User: How can a small helical protein grip a surface that mixes greasy patches with histidines and charged side chains? My target is the putative damage-inducible protein DinB.

Target: MLAQTDYSAWATRLVLDVCSQLTPEQLDSELGASHSSVLRTLRHIHDGERVWLRRLIEVDNVRLPPGPAPEHSFELIVQSWPELWRGYREWIEAASEDELTEEISTLLPSTVLAGGAELRVPRWQIVLHAVNHSTFHRGQIITMLRSLGVTPPATDLTFYCLTL

Starting binder: MRYTAKEAEKKFFKGYSKMTKKERRKYLYRELLYEYYELLDMYKNGNGDIDPKTLKEFIEEMKELLDDNDKTDDDYIEIYDAIFLVI

Predicted complex (target, then binder):
């Protein structure tokens, strides 16, 4: 678990470093990705990571709000990300085996599953989903960087493993 | 690890605890509205990662929730979170 979230943070940091060289026009350029532009995709990754961290930490049947999203600004999104990475690391380091395997309930909208459904997932699957979702959208950013004529970073897991 | 609700709020959601109920509802509405327009744009442009019929139905469910003043904050939070399970 910890190696997976550390990988995701490392890969995102490399992408952010390259994206910091983009002009505002390049960040906002609509390039046909599912969230259109580099900046909108970065916000989506960040928002998803924030939502899933909240779901990991919910206790005592208290539903927590998604929390304040950073303003739609590259600088503010970048500045807010280290706190999320620390949150995942801290929670995973402290989590017991029972907490990782405990199922939490989430509801898919009725329009996604016929008749609506409660989805019950162990917390370890939420952690892996956070990593895989961010990896999926980072792949979209890498393609957008190439479309802008910018050399993307190398983010394959193997390259992370060489840093260990 | 287990946090009390108060500890979790302080650590991860500092500004939220100081909001009135009305402010919290306006915040949730604004955030859900942002995502609603993101999904509309996705549908319009054909860019989505899910099939257009499912996306359209999801957008319609979100619109109904945004227009319904009787829905709870938890209803807003559930649909908001579902965005990040599906897209």
């Amino acid at each position: 678990m910890l190696a997976q979230t550390d990988y995701s943070a490392w890969a995102t940091r490399l992408v952010l470093d390259v994206c910091s060289q983009l002009t505002p026009e390049q960040l906002d350029s609509e390039l046909g990705a599912s969230h259109s532009s580099v900046l909108r995709t970065l916000r989506h990754i960040h928002d998803g990571e924030r939502v899933w961290l909240r779901r990991l930490i919910e206790v005592d049947n208290v539903r927590l709000p998604p929390g304040p999203a950073p303003e739609h600004s590259f600088e503010l999104i970048v500045q807010s990300w280290p706190e999320l990475w620390r949150g995942y690391r801290e929670w995973i380091e402290a989590a017991s085996e029972d907490e990782l395997t405990e199922e939490i309930s989430t509801l898919l909208p009725s329009t996604v599953l016929a008749g609506g459904a409660e989805l019950r997932v162990p917390r370890w699957q939420i952690v892996l989903h956070a990593v895989n979702h961010s990896t999926f959208h980072r792949g979209q950013i890498i393609t957008m960087l190439r479309s802008l004529g910018v050399t993307p970073p190398a983010t394959d897991l193997t390259f992370y493993c060489l840093t260990l | 690890m287990r946090y009390t609700a108060k500890e979790a709020e302080k650590k991860f959601f500092k500004g939220y605890s100081k909001m009135t109920k009305k402010e919290r509802r306006k915040y949730l509405y604004r955030e859900l509205l942002y995502e609603y327009y993101e999904l509309l744009d996705m549908y319009k442009n054909g860019n989505g990662d899910i099939d257009p019929k499912t996306l359209k139905e999801f957008i319609e469910e979100m619109k109904e929730l945004l227009d319904d003043n009787d829905k709870t904050d938890d209803d807003y939070i559930e649909i908001y979170d579902a965005i990040f399970l599906v897209i």

Reply: It has to cover the nonpolar patches while giving buried polar groups suitable partners. Every structure and binding effect here is inferred by computation, not observed. Each variant is compared with the baseline, the best design so far, and mutations always refer to the binder.

User: What does F12M/L28F/Y34F do?

Reply: Predicted affinity is lower. In the first helix, residue 12 leaves target I57 for L53, E83 and L84. F28 and F34 keep their predecessors' partners, target P66 and R43, with F34 adding H72. The binder's N-terminus also loses its hydrogen bonds to target E99, so no single cause stands out.

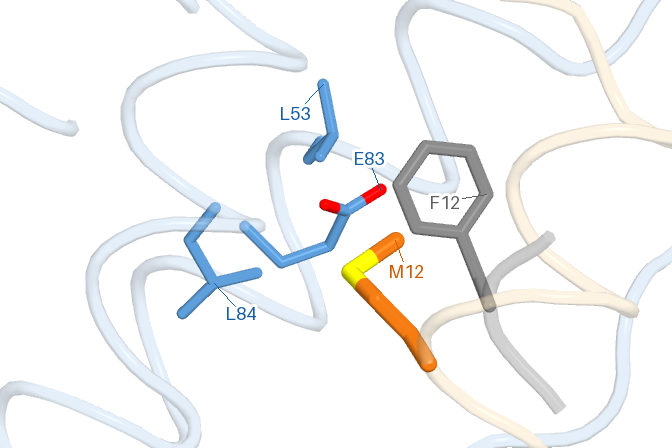
F12M near target L53, E83 and L84, with the old binder overlaid on the new pose: old side chain gray, new one orange, target residues blue. Each close-up shows one of several predicted models, with close polar atoms joined by dashes; the text goes by what most predictions agree on, which may be fewer bonds.

User: And R2K/K11N/F84N?

Reply: This lowers predicted affinity. F84, in the binder's last helix, packs against target H44, D47, G48, V51 and W52, whereas the small, polar asparagine reaches only V51, probably leaving that pocket underfilled. K2 gains a salt bridge to target E99, but N11 loses the one to E90.

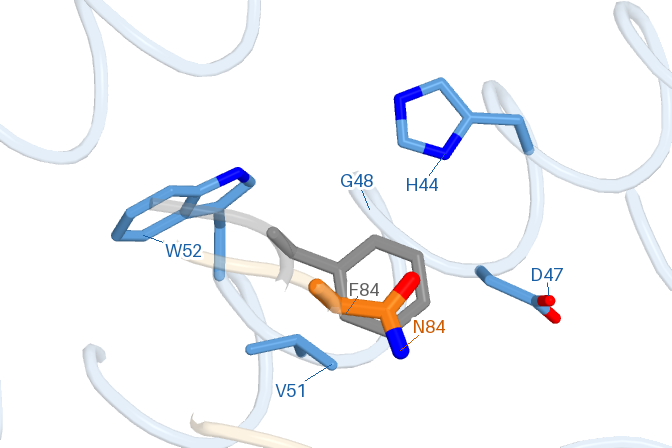
F84N beside target H44, D47, G48, V51 and W52.

User: How about Y27F/L28I/E61K?

Reply: The predicted affinity drops. Without its hydroxyl, residue 27 cannot hydrogen-bond to the backbone of target G67. I28 gives up target P66 and only grazes P65, while K61 loses glutamate's hydrogen bond to target T111. Any of these could contribute.

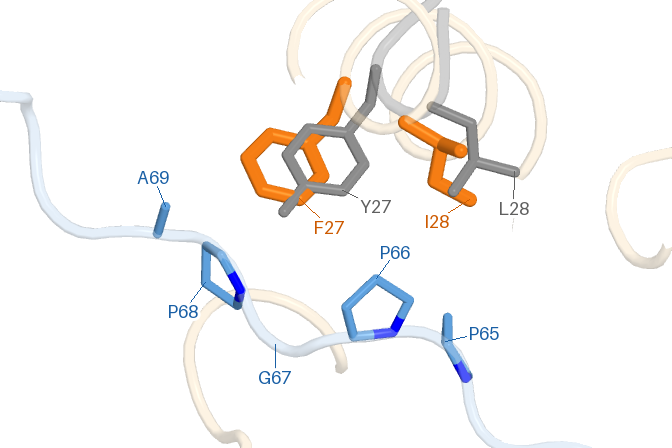
Y27F/L28I along the target loop from P65 to A69.

User: What happens with N47R/E57N/V86F?

Reply: Predicted affinity is higher, and this becomes the baseline. R47, in a binder loop, keeps the backbone hydrogen bond to target A33 and reaches S36, though it sits near the like-charged R40. N57 adds a hydrogen bond to the backbone of target T111, and F86 puts a larger nonpolar surface against V112. Either could help, but the three are not separated.

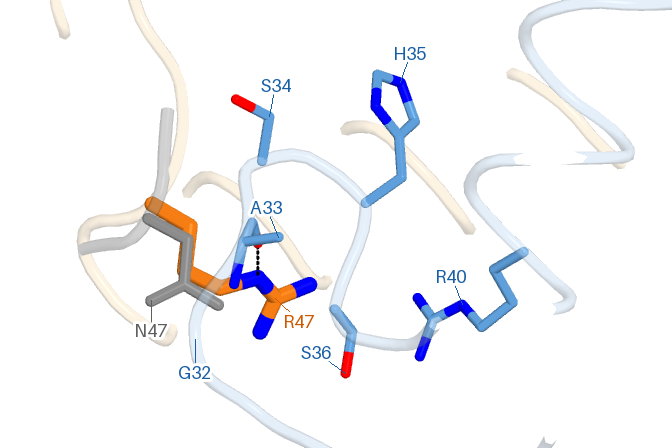
N47R near target G32 to S36 and R40.

User: Next, A8V/F13Q/E35A?

Reply: Predicted affinity is much lower, and the binder shifts position. F13 lies against target L53, R54 and I57; glutamine instead hydrogen-bonds to the backbone of P66 and G67, plausibly a poor trade for nonpolar packing. V8 moves from target I57 to L53 and R54. A35 removes a charge conflict with target D47 but makes no lasting contact.

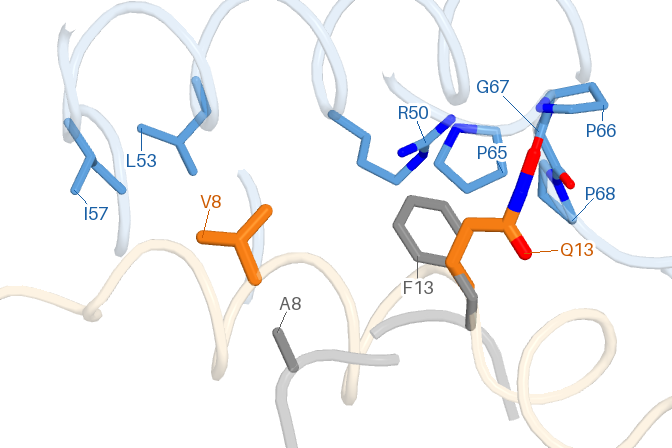
F13Q/A8V near target L53, I57, P66 and G67, with the old binder overlaid on the new pose.

User: What about A8M/M42A/F58I?

Reply: Predicted affinity falls sharply. M8 still meets target I57, but A42 loses methionine's packing on target H35, and I58 scarcely reaches V112, where phenylalanine rested. Shrinking these side chains may loosen the binder's hold on two target loops.

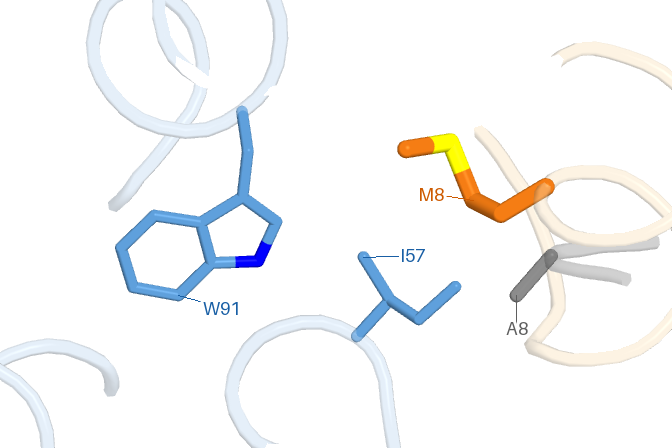
A8M beside target I57 and W91.

User: And E35Y/E78F/I87T?

Reply: These raise predicted affinity and join the baseline. Y35 replaces an acid near target D47 with a neutral ring that packs on it and hydrogen-bonds to both D47 and H44. F78 extends contact from target L107 to the nonpolar L108 and P109. The terminal T87 keeps its backbone hydrogen bonds to target H44, H133 and H137 and adds a side-chain bond to H44. All three look chemically suitable, though their shares are unknown.

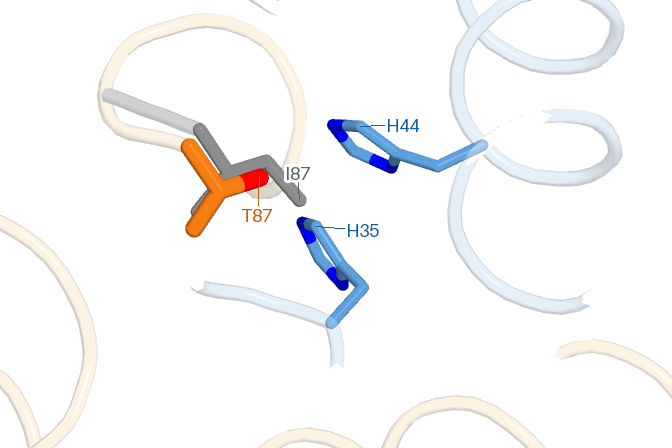
I87T beside target H35 and H44.

User: How does M42Y/D81Y/F84L fare?

Reply: Its predicted affinity is far lower, with no reliable binding pose. Y81 cannot keep aspartate's salt bridge to target R54, leucine lacks F84's broad ring for the pocket by target W52, and tyrosine adds bulk where M42 meets target S34. Without a pose, these explanations remain guesses.

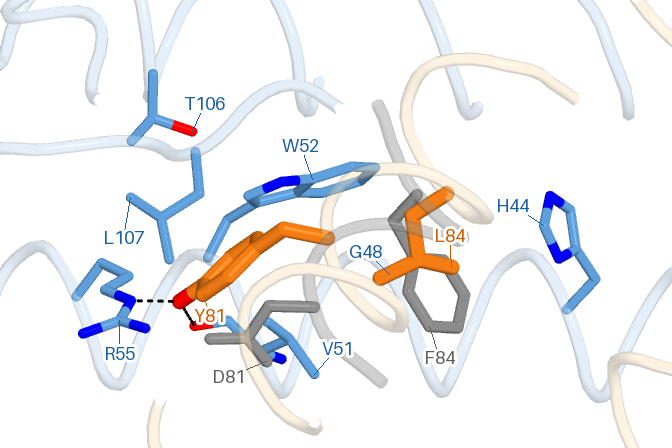
F84L/D81Y near target H44, V51, W52 and R55.

User: What of F13M/Y16T/M42H?

Reply: Predicted affinity is much lower, and the binder's placement is uncertain. The variant removes rings that cover target L53, R54, I57 and V62 (F13) and L64 and P65 (Y16), which may cost packing. Histidine also makes residue 42 more polar beside target S34.

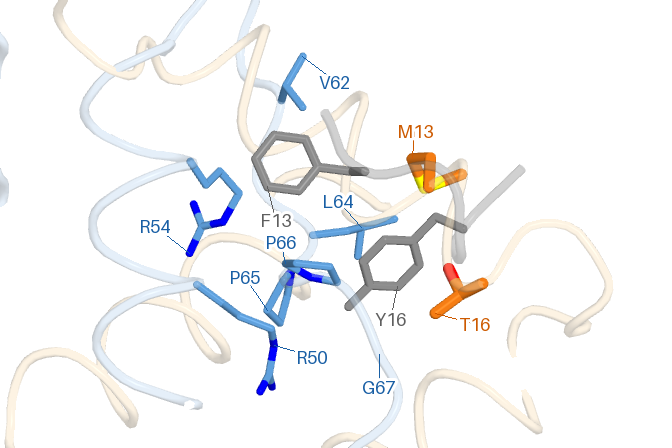
F13M/Y16T near target R54, V62, L64 and P65, overlaid on the baseline pose.

User: And M1G/E61H/I77F?

Reply: A large drop in predicted affinity follows, with no dependable pose. Glycine removes the side chain resting on target W91, histidine replaces the acid bonded to T111, and phenylalanine might crowd target R63, where I77 packs.

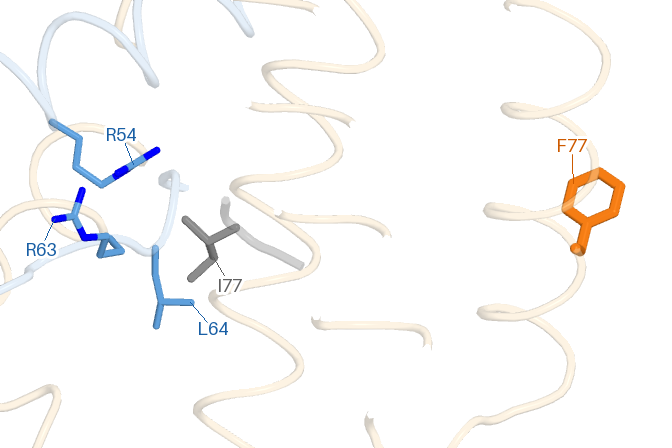
I77F near target R54, R63 and L64, overlaid on the baseline pose.

User: What does R24D/D81N/L85P do?

Reply: It lowers predicted affinity greatly, leaving no credible pose. R24 has no lasting target contact to lose, but N81 lacks the charge that pairs with target R54. Proline may distort the last helix where L85 fits against target W52, T106 and L108.

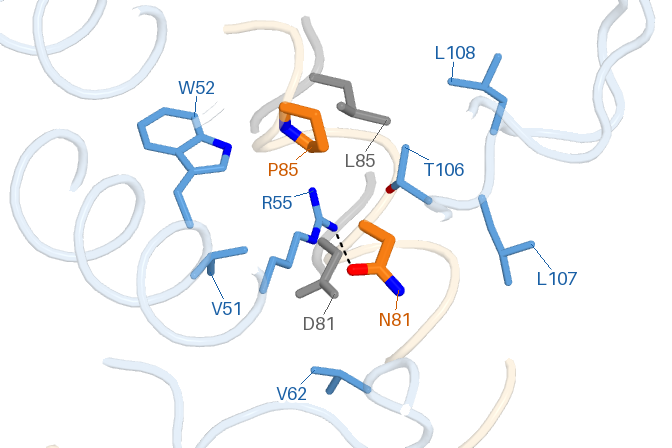
L85P/D81N near target V51, W52, T106 and L108.

User: How about Y16F/I77Q/L85F?

Reply: Predicted affinity is far lower. F85 keeps target L108 and reaches L119 but loses W52 and T106, suggesting that the ring fits leucine's space poorly. F16 slides from target L64 toward G67 and P68, and Q77 leaves target R63 for P66.

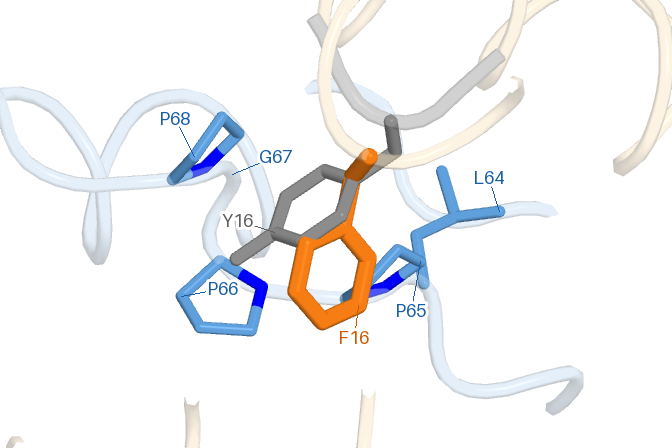
Y16F along the target loop from L64 to P68.

User: And Y34K/E38A/D81V?

Reply: Predicted affinity falls steeply, and no pose is trustworthy. A38 and V81 remove the acids paired with target R40 and R54, while lysine brings a positive charge to where Y34 packs on target R43. All three plausibly suit this arginine-rich face badly.

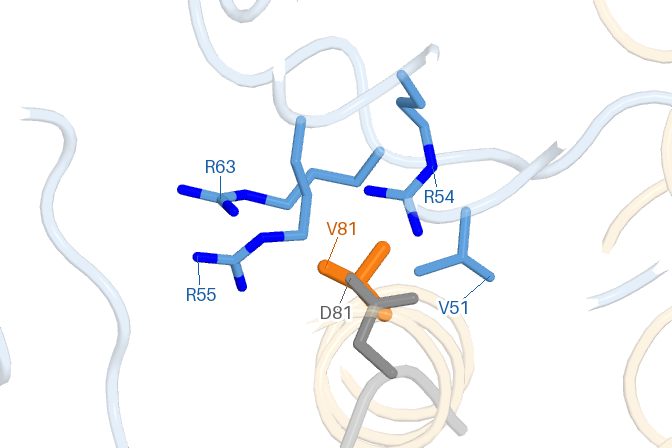
D81V near target V51, R54, R55 and R63, overlaid on the baseline pose.

User: What happens with F12S/E61L/F84V?

Reply: The result is much lower predicted affinity, without a well-defined complex. Serine cannot span target I57, G87 and W91 as F12 does, valine probably underfills F84's pocket, and L61 cannot keep the side-chain hydrogen bond to target T111.

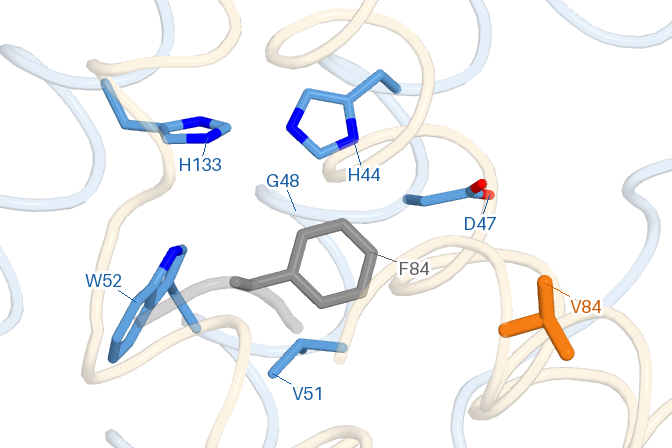
F84V near target H44, D47, G48, V51 and W52, overlaid on the baseline pose.

User: What about A8L/K14R/F86H?

Reply: Predicted affinity is far lower, with no convincing placement. A8 only brushes target I57, V59 and V62, and K14 hardly reaches target E83, so their contacts explain little. Leucine might crowd that space, or polar H86 might suit target V112 less than phenylalanine does.

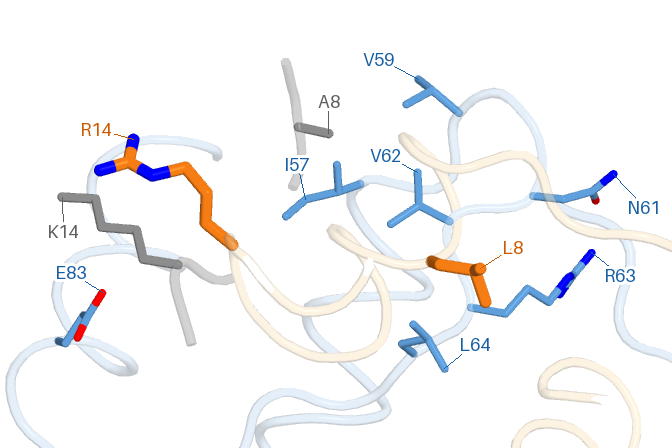
A8L/K14R near target I57, V59, V62 and E83, overlaid on the baseline pose.

User: And E38D/R47N/F78D?

Reply: Predicted affinity is essentially unchanged, so the baseline stays. D38 preserves the bonds to target H35 and R40, and N47 still holds the backbone of target A33. D78 trades packing on target L107 to P109 for a salt bridge with R63, which binder D81 also gains. Neither R47 nor F78 appears indispensable, though gains and losses may cancel.

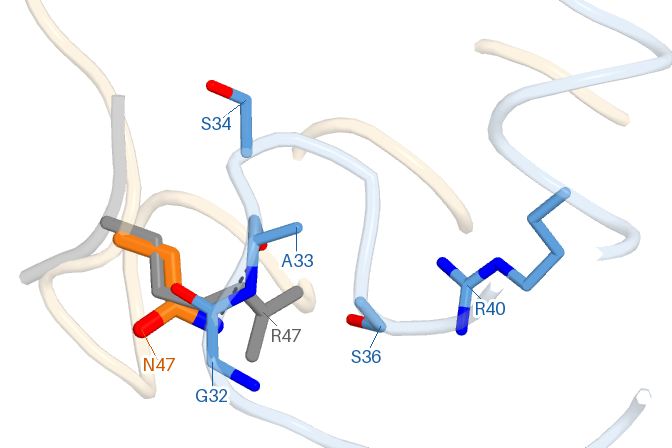
R47N near target G32, A33, S34, S36 and R40.

User: How does Y3K/F13Y/F84T fare?

Reply: It has much lower predicted affinity. T84 touches only target G48 and V51, losing H44, D47 and W52, again suggesting an underfilled pocket. Y13 keeps target R54 and I57 but exchanges L53 and V62 for L64, P66 and G67. K3 loses only a faint contact with target V59.

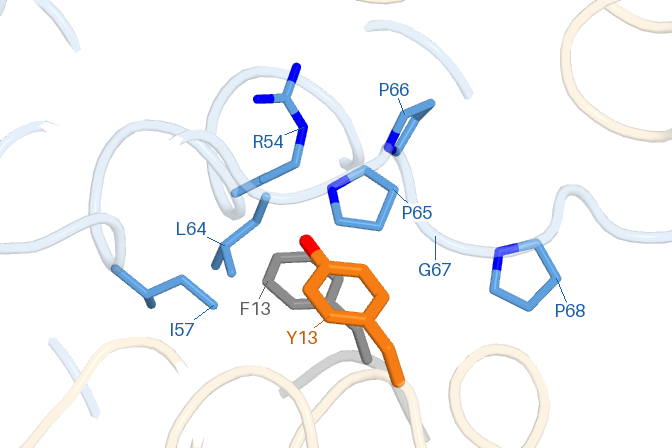
F13Y near target R54, I57, L64, P66 and G67.

User: And R30D/R47G/I77V?

Reply: Predicted affinity drops a long way. G47 loses the hold on target G32, A33, S34 and S36, perhaps because glycine loosens the binder's loop. D30 loses a marginal contact with target A69, while V77 keeps R63 and adds P65. Binder T87 also loses its bond to target H133.

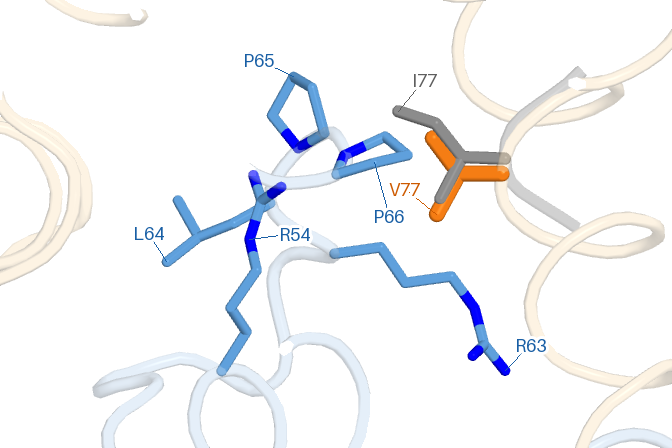
I77V near target R54, R63 and P65.

User: Which design comes out best, and what does this target want?

Reply: The best carries N47R/E57N/V86F and E35Y/E78F/I87T, with higher predicted affinity than the start and a confidently modelled interface.

Final binder: MRYTAKEAEKKFFKGYSKMTKKERRKYLYRELLYYYYELLDMYKNGRGDIDPKTLKNFIEEMKELLDDNDKTDDDYIFIYDAIFLFT

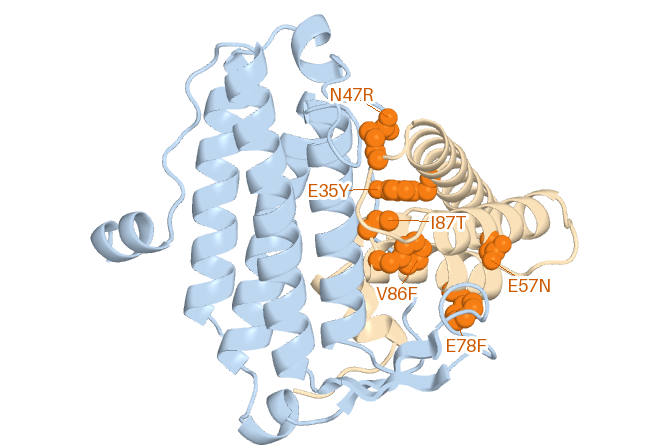
The final complex, with the target pale blue, the binder pale orange and side chains that differ from the start as orange spheres.

Mutations always came in groups, so preferences at single positions are inferences. The predictions favor a last helix with F84 in the pocket by target V51 and W52, L85 against W52 and L108, and a terminal residue bonding to the target's histidines. They favor rings at binder 12, 13, 16, 58 and 86 over nonpolar patches, acids at 38 and 81 facing target arginines, and hydrogen-bonding side chains such as Y35 near target D47 and E61 near T111. Binder 47 accepts arginine or asparagine, and 78 phenylalanine or aspartate, at least when exchanged together. The predictions argue against shrinking F84, replacing F13 or L85, neutralizing D81, enlarging A8 or putting glycine at 47.